Designing a minibinder against a Corynebacterium Lsr2 family protein

Target sequence: MARRYVPQIFDDLDGTELTESDATEIHFSVDGTAYMLEVSEDNARKFHEALEPFISSATKESGRGRRRSSYRNNVSSEATKARNRAIRKWANENGYHVAPRGQIKKEIIEAYDRAHPVNKDS

Starting binder: SPRKQFEDEDGNLDWEKLEADADDPEKADAVVDALDDVLKNDPEKAMQMGGDLNDLLDKAEETADAYAAAKGKKKNS

Predicted structure:
Amino acid sequence: MARRYVPQIFDDLDGTELTESDATEIHFSVDGTAYMLEVSEDNARKFHEALEPFISSATKESGRGRRRSSYRNNVSSEATKARNRAIRKWANENGYHVAPRGQIKKEIIEAYDRAHPVNKDS
Amino acid sequence: SPRKQFEDEDGNLDWEKLEADADDPEKADAVVDALDDVLKNDPEKAMQMGGDLNDLLDKAEETADAYAAAKGKKKNS
């Protein structure tokens, strides 16, 4: 005689025992707080039907297209912006041709760093 | 590499070409690919561009997405 442990799954909404095939997970958020329900397919359908009048009246928030790497935060940091502004200002005052936007050429950055050393290239 | 068409002999990026192509629906995806390559594979150069990189990438994505949406809408409607 063998014993088996079979998980019992219950509908979170009404307490009804579910089979694994009938159990459906709903993931949703309300005002930034995330929730999860495990319910029957019928209760999942009722949940979506109950929300339909609100969804029909709501404005869907748009998302952006492709996701980019977290490097985008670093290049837009205030420190990066301030440094690049300083390099451009110095370069223009010192006879370098530097565009007002875009990549600051490496030779200009190196010249700036030589002029502003901590303890090198004095 | 994706950025090569925008590089000069010294490996500096041609910003005028990047900006011009970012507004061109047929070329905006190449700009997206080039700037994404810089972000992923050359963080020093990405920092040399600073916030201007993000601004242009956003613009190029917007151009490419608007073109794709208009093209799909025209064909589906």

All structures here are computed, and each substitution's effect is inferred from predictions rather than measured.

1. Is there any binding penalty from changing the binder's glutamate 44 to isoleucine and glutamine 48 to histidine? None is predicted, and no bonus either, so the starting design remains the template, our best so far. In helix 3, position 44 gives up a faint contact with target Lys106. His48 loses the hydrogen bond to target Gln103 but still pairs its backbone with target Ile104 and packs against Ile109, which may suffice as the pose shifts.

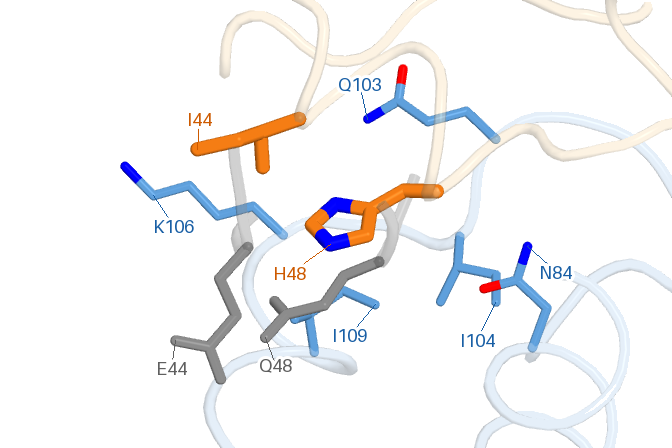
Glutamine 48 to histidine and glutamate 44 to isoleucine near target Gln103, Ile104, Lys106 and Ile109, with old side chains gray, new ones orange and target residues blue. Each close-up shows one of several predicted models, with close polar atoms joined by dashes; only those that persist from model to model count as bonds in the text.

2. How would you describe the impact of glutamate 19 to tyrosine with methionine 47 to threonine? Negative, the model suggests, and it cannot place this variant reliably. In the template, Glu19 in helix 1 forms a salt bridge with target Arg101, while Met47 in helix 3 lies against target Asn74, Val75 and Thr80. Tyrosine lacks the charge and threonine the reach, so either could be responsible.

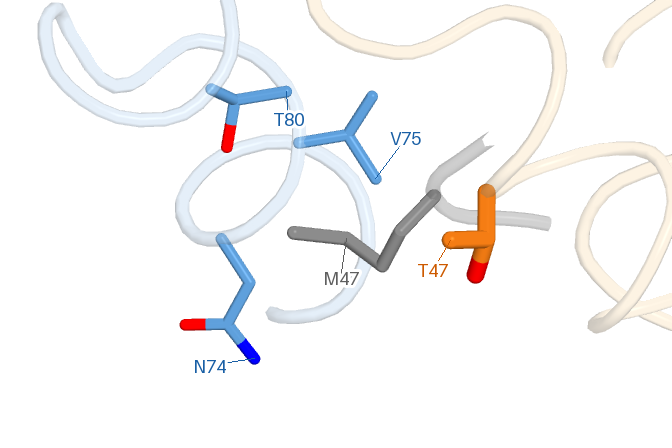
Methionine 47 to threonine beside target Asn74, Val75 and Thr80.

3. Where does a variant with glycine 51 to serine and aspartate 65 to glutamate land relative to the template? On par in the prediction, so neither is kept. Both sit in helix 4. Position 51 hydrogen bonds to target Val75 backbone to backbone, which serine does too, and the longer Glu65 only grazes target Arg64.

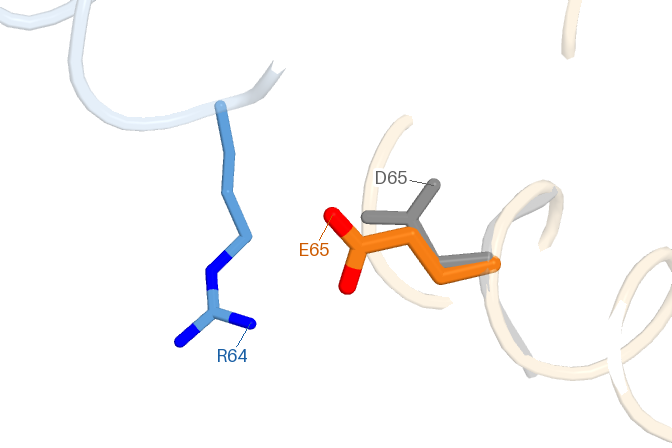
Aspartate 65 to glutamate near target Arg64, with the old binder laid onto the new pose.

4. Do lysine 40 to arginine and leucine 57 to glutamate reduce affinity for the target? No, predicted affinity seems steady, and the template stays. Arg40 in helix 2 merely brushes target Arg67 and Tyr71, where lysine brushed Tyr71. In helix 4, position 57 trades packing on target Arg72 for a salt bridge, but binder Glu61 loses its own bridge to that arginine and binder Asn54 loses a backbone hydrogen bond. The new acid perhaps just replaces existing partners.

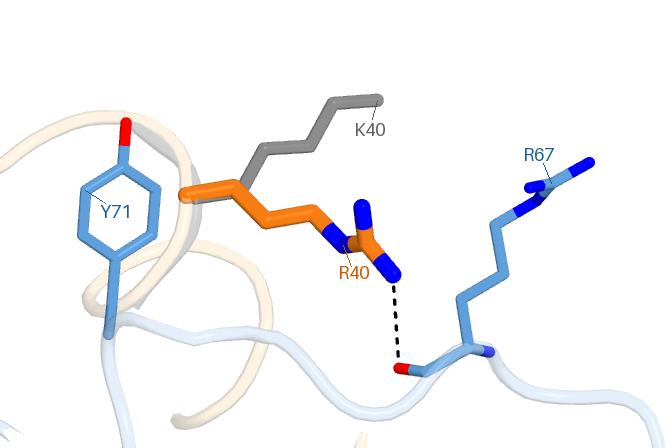
Lysine 40 to arginine near target Arg67 and Tyr71, with the old binder laid onto the new pose.

5. Is it true that alanine 46 to aspartate and glutamate 61 to proline would leave binding unaffected? No, predicted binding drops, and no dependable pose emerges. Binder Ala46 in helix 3 lies at the edge of target Val75, an unwelcoming neighbor for a charge. Proline cannot make Glu61's salt bridge to target Arg72, and it lacks the backbone NH that helix 4 needs for regular hydrogen bonding. Either change could do the damage.

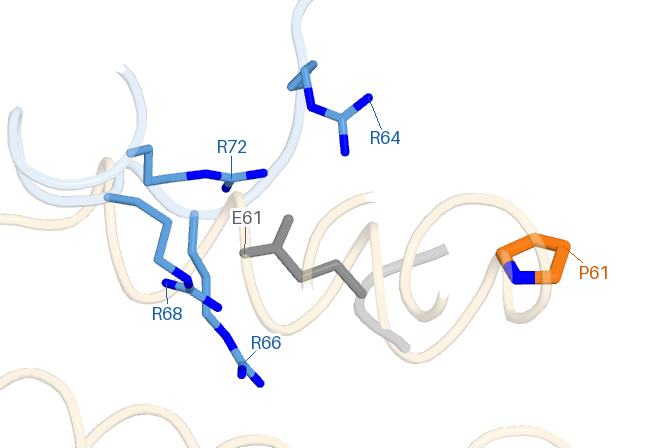
Glutamate 61 to proline near target Arg64, Arg66, Arg68 and Arg72, with the variant laid onto the earlier pose.

6. Would you expect lysine 40 to serine and glutamate 61 to glutamine to help the binder engage? No, modelled engagement seems unaffected, and neither is adopted. Ser40 drops a marginal contact with target Tyr71. Gln61 gives up the bridge to target Arg72 and only skims the target's Glu61, Ser62 and Arg64. That bridge looks dispensable here, so its loss alone probably does not explain the proline variant.

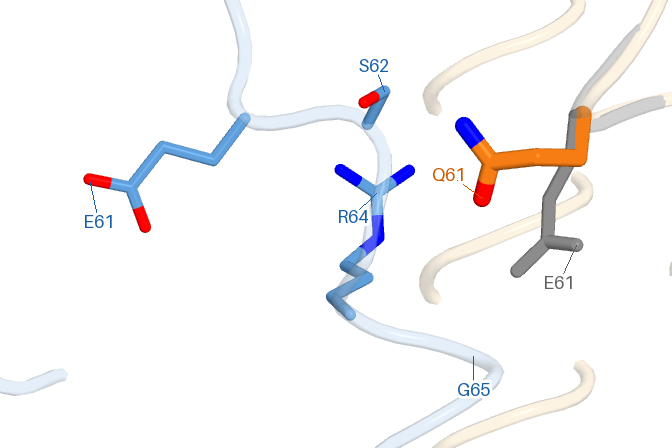
Glutamate 61 to glutamine near the target's Glu61, Ser62 and Arg64, with the old binder laid onto the new pose.

7. Any binding penalty from leucine 39 to glycine with asparagine 54 to glutamate? None; the prediction is a large bonus, and this variant becomes the template. Leu39 in helix 2 packs against target Tyr71, Arg72 and Val75, whereas glycine hardly reaches Tyr71. In helix 4, Glu54 replaces asparagine's hydrogen bonds to target Arg72 and Ser76 with a salt bridge to Arg72 and packing on both. The pose shifts: binder Asp36 and Leu53 now engage target Tyr71, and binder Glu44 meets target Lys106. Less bulk may allow a better seating, though the two substitutions share the credit.

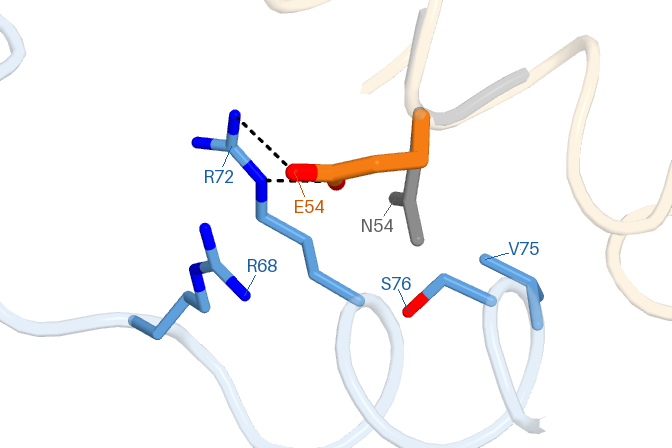
Asparagine 54 to glutamate near target Arg72 and Ser76, with the old binder laid onto the new pose.

8. How would you describe the impact of glycine 39 to leucine with asparagine 76 to serine? Strongly negative, by the prediction. Leucine recovers its packing on target Tyr71, Arg72 and Val75, but binder Asp36 and Lys40 lose Tyr71, and binder Glu44 loses target Lys106. The binder's Asn76, in a loop, has only a faint contact with target Ser56 to lose, making leucine the likelier cause. A side chain can pack well itself and still cost its neighbors their contacts.

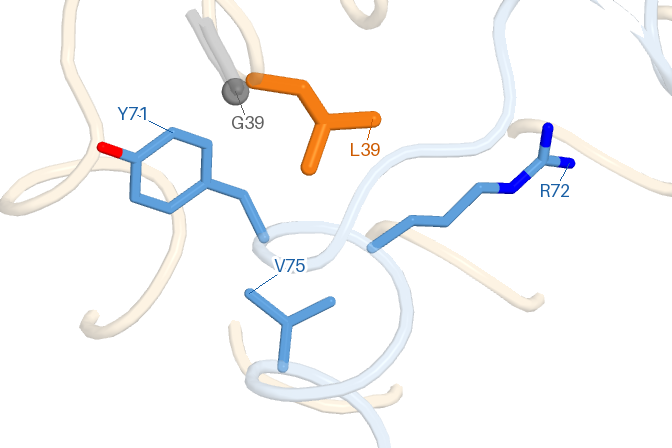
Glycine 39 to leucine against target Tyr71, Arg72 and Val75.

9. Where does aspartate 36 to glutamate with glycine 39 to leucine land against the template? Far below it in predicted binding. In helix 2, position 36 exchanges its hydrogen bond to target Tyr71 for a salt bridge with target Arg72. Leu39 again fills the space by target Tyr71 and Val75, the pose shifts, and binder Leu53 and Leu57 both lose Tyr71. Disturbing the contacts around that ring seems to cost more than a new bridge repays.

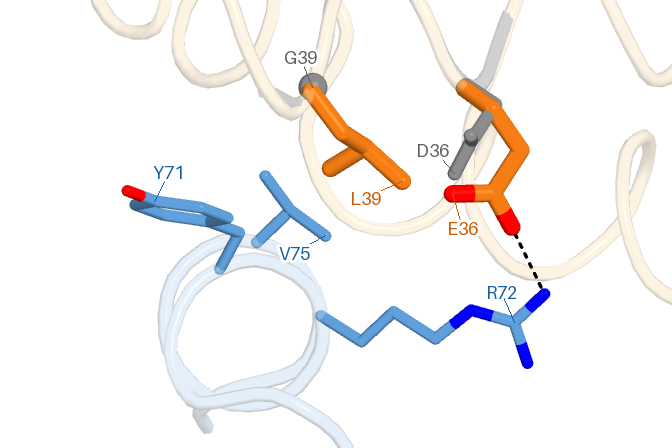
Aspartate 36 to glutamate and glycine 39 to leucine near target Tyr71, Arg72 and Val75, with the old binder laid onto the new pose.

10. Do lysine 40 to arginine and methionine 47 to phenylalanine reduce affinity? No, computed affinity holds steady, and the template is unchanged. Arg40 rests on target Tyr71 as lysine does. Phe47 preserves methionine's packing on target Asn74, Val75 and Thr80, along with the backbone hydrogen bond to target Asn84. This patch appears to accept either large hydrophobic side chain.

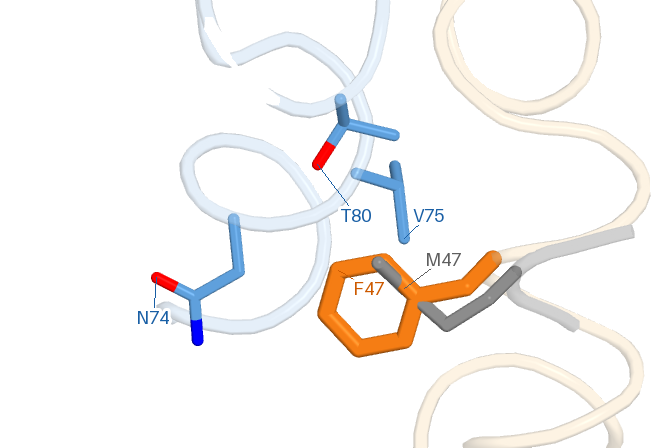
Methionine 47 to phenylalanine against target Asn74, Val75 and Thr80.

11. Is it true that leucine 35 to tryptophan and glutamate 54 to glutamine would leave binding unaffected? No, predicted binding falls sharply, and the variant's placement is uncertain. Leu35 in helix 2 only just reaches target Tyr71, where a bulky indole might crowd the interface. Glutamine keeps Glu54's shape but removes the charge that pairs with target Arg72. We cannot separate the two effects.

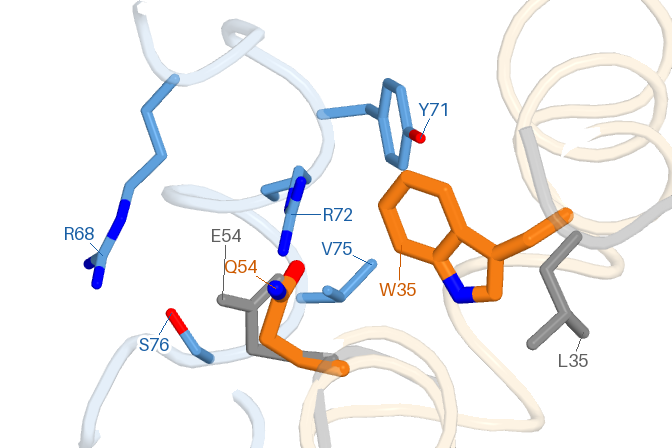
Glutamate 54 to glutamine and leucine 35 to tryptophan near target Tyr71, Arg72 and Ser76, with the variant laid onto the earlier pose.

12. Would you expect glutamate 19 to leucine and glycine 72 to leucine to help engagement? No, it looks unaffected in the model, so neither goes forward. Binder Gly72, late in helix 4, grazes target Ser56, and neither new leucine holds a lasting contact. The bridge from position 19 to target Arg101 disappears, while binder Trp15 picks up packing on that arginine, perhaps compensating. This tolerance hints that threonine 47 was the greater problem in variant 2, although that used an earlier template.

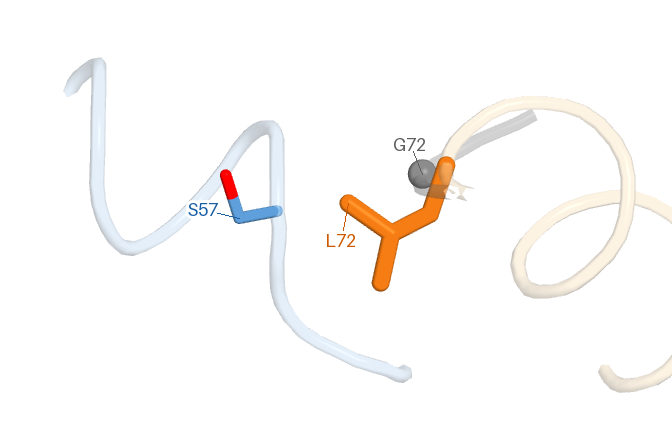
Glycine 72 to leucine near target Ser57, with the old binder laid onto the new pose.

13. Any binding penalty from glycine 39 to leucine with leucine 57 to proline? Yes, a heavy predicted penalty, with no trustworthy pose. Binder Leu57 packs against target Tyr71 and Arg72, and proline would likely both shrink that contact and distort helix 4. Since leucine at 39 also features in two earlier large losses, we cannot blame proline alone.

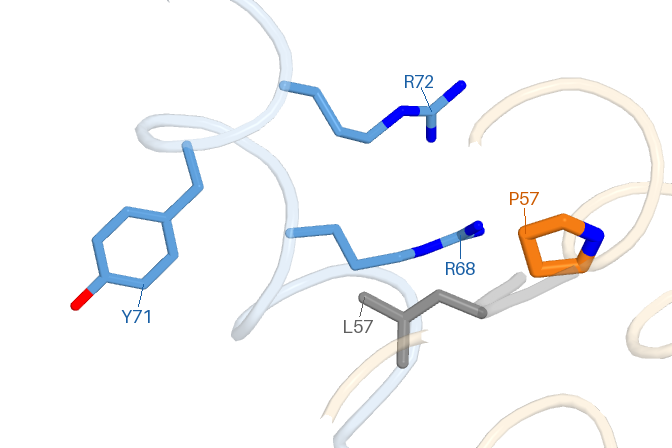
Leucine 57 to proline near target Arg68, Tyr71 and Arg72.

14. How would you describe the impact of proline 2 to lysine with aspartate 36 to glutamate? Negative, most likely, going by the model. Position 2, in the binder's opening loop, makes no regular target contact with either residue. Glu36 loses the hydrogen bond to target Tyr71, and binder Glu54 swaps its bridge to target Arg72 for a hydrogen bond to target Ser76. Both variants with Glu36 lose that tyrosine bond, suggesting that aspartate's shorter reach suits it.

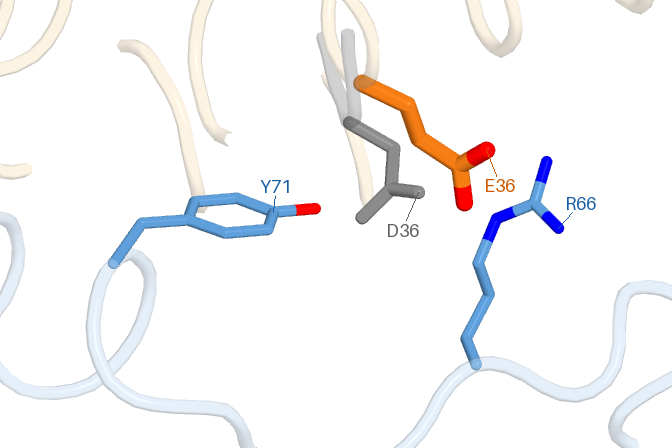
Aspartate 36 to glutamate near target Arg66 and Tyr71.

15. Where does valine 32 to alanine with aspartate 58 to glutamate land relative to the template? Above it in the prediction, so both are carried forward. Ala32 in helix 2 packs against target Arg67, whereas valine has no stable contact. Binder Asp29 and Asp33 gain salt bridges to that arginine, and binder Asp36 packs on it. In helix 4, Glu58 lets go of aspartate's bridge to target Arg72. The smaller residue at 32 plausibly admits Arg67 among the acids, though neither substitution is tested alone.

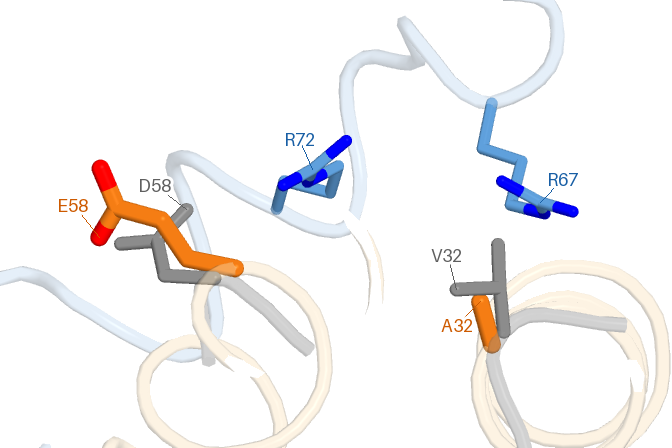
Aspartate 58 to glutamate and valine 32 to alanine near target Arg67 and Arg72, with the old binder laid onto the new pose.

16. Do glutamate 54 to isoleucine and glutamate 58 to aspartate reduce affinity? Yes, predicted affinity decreases greatly. Ile54 packs on target Tyr71, Arg72 and Val75 but cannot form glutamate's salt bridge to Arg72. Asp58 bridges to target Arg64 and Arg72, while binder Leu57 and Glu61 lose their hold on Arg72. Because Asp58 is present in the much improved variant 7, the missing acid at 54 is the stronger suspect.

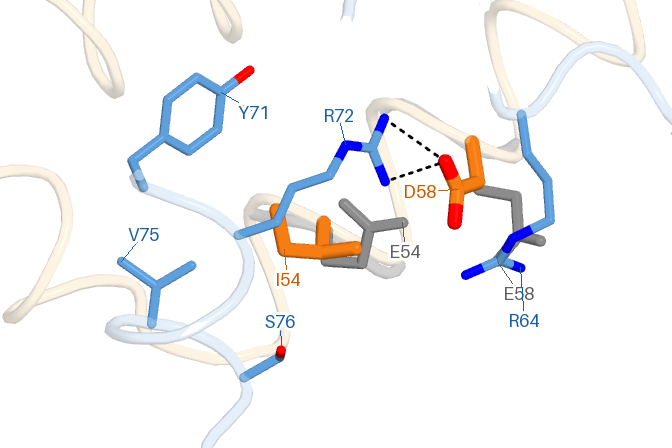
Glutamate 54 to isoleucine and glutamate 58 to aspartate near target Arg64, Tyr71, Arg72 and Val75, with the old binder laid onto the new pose.

17. Is it true that aspartate 36 to asparagine and leucine 53 to alanine would leave binding unaffected? No, computed binding drops steeply, and the model finds no convincing pose. In the template, Asp36 hydrogen bonds to target Tyr71 and lies against target Arg67, while Leu53 in helix 4 packs on the same tyrosine. Asparagine removes a charge beside the arginine and alanine removes most of a hydrophobic side chain, so Tyr71 may lose support from both helices.

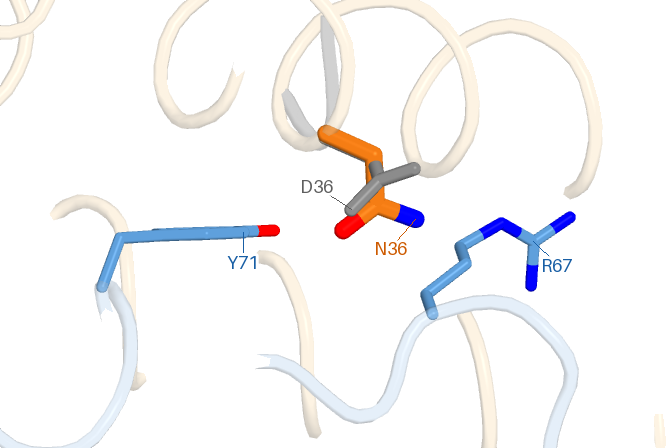
Aspartate 36 to asparagine near target Arg67 and Tyr71, with the variant laid onto the earlier pose.

18. Would you expect aspartate 21 to tryptophan and glutamate 62 to aspartate to help engagement? Yes, the prediction says they should, and both are kept. Position 21 in helix 1 holds no target contact before or after. In helix 4, Asp62 forms a salt bridge to target Arg64 that glutamate does not. Binder Asp65 also gains a hydrogen bond to target Ser62, and binder Glu19 bridges to target Arg101. These contacts point to position 62, but an indirect contribution from tryptophan remains possible.

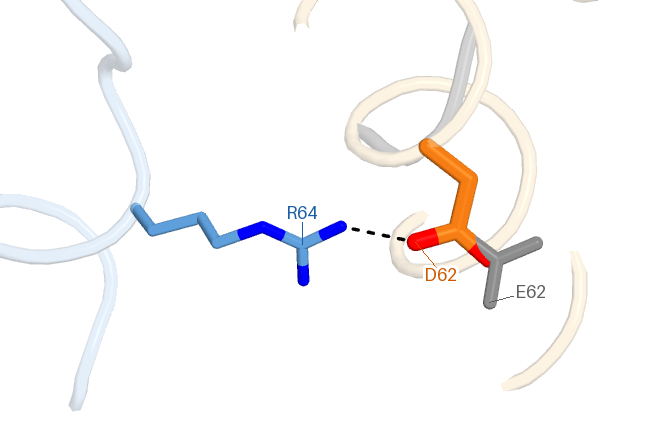
Glutamate 62 to aspartate near target Arg64, with the old binder laid onto the new pose.

Variant 18 is the best design overall, with a confidently modelled interface and far better predicted binding than the start. It carries Trp21, Ala32, Gly39, Glu54, Glu58 and Asp62.

Final binder: SPRKQFEDEDGNLDWEKLEAWADDPEKADAVADALDDVGKNDPEKAMQMGGDLEDLLEKAEDTADAYAAAKGKKKNS

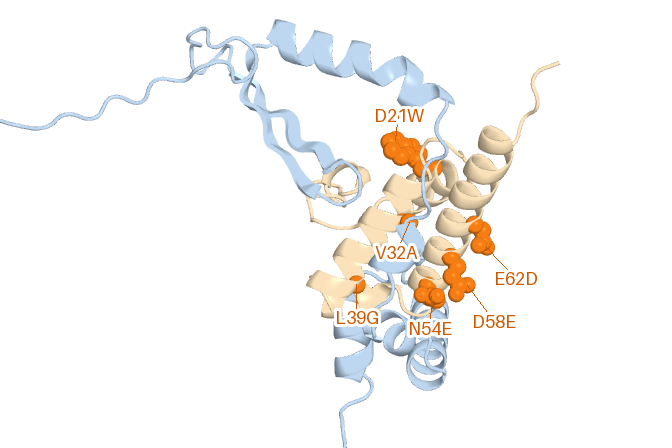
The final complex, with the target pale blue, the binder pale orange and side chains that differ from the start as orange spheres.

So what does this target want? The predictions favor acids placed to meet its arginines: binder Glu54 at Arg72, Asp29 and Asp33 at Arg67, and Glu61, Asp62 and Asp65 at Arg64. Around target Tyr71 they favor a short acid at binder position 36, leucine at 53 and glycine at 39, with a small residue at 32 beside target Arg67. Binder position 47 suits a large hydrophobic side chain against target Val75 and Thr80. The backbone bonds from binder positions 48 and 51 to target Ile104 and Val75 persist, as does the untested salt bridge from binder Asp52 to target Arg88.

The predictions disfavor variants with leucine at 39, tryptophan at 35, threonine at 47, a neutral residue at 54, a longer or uncharged residue at 36, alanine at 53, or proline in helix 4, though each comes paired with another substitution. An extra salt bridge is no guarantee of a predicted gain, especially when it comes at the expense of existing contacts with target Tyr71 and Arg72.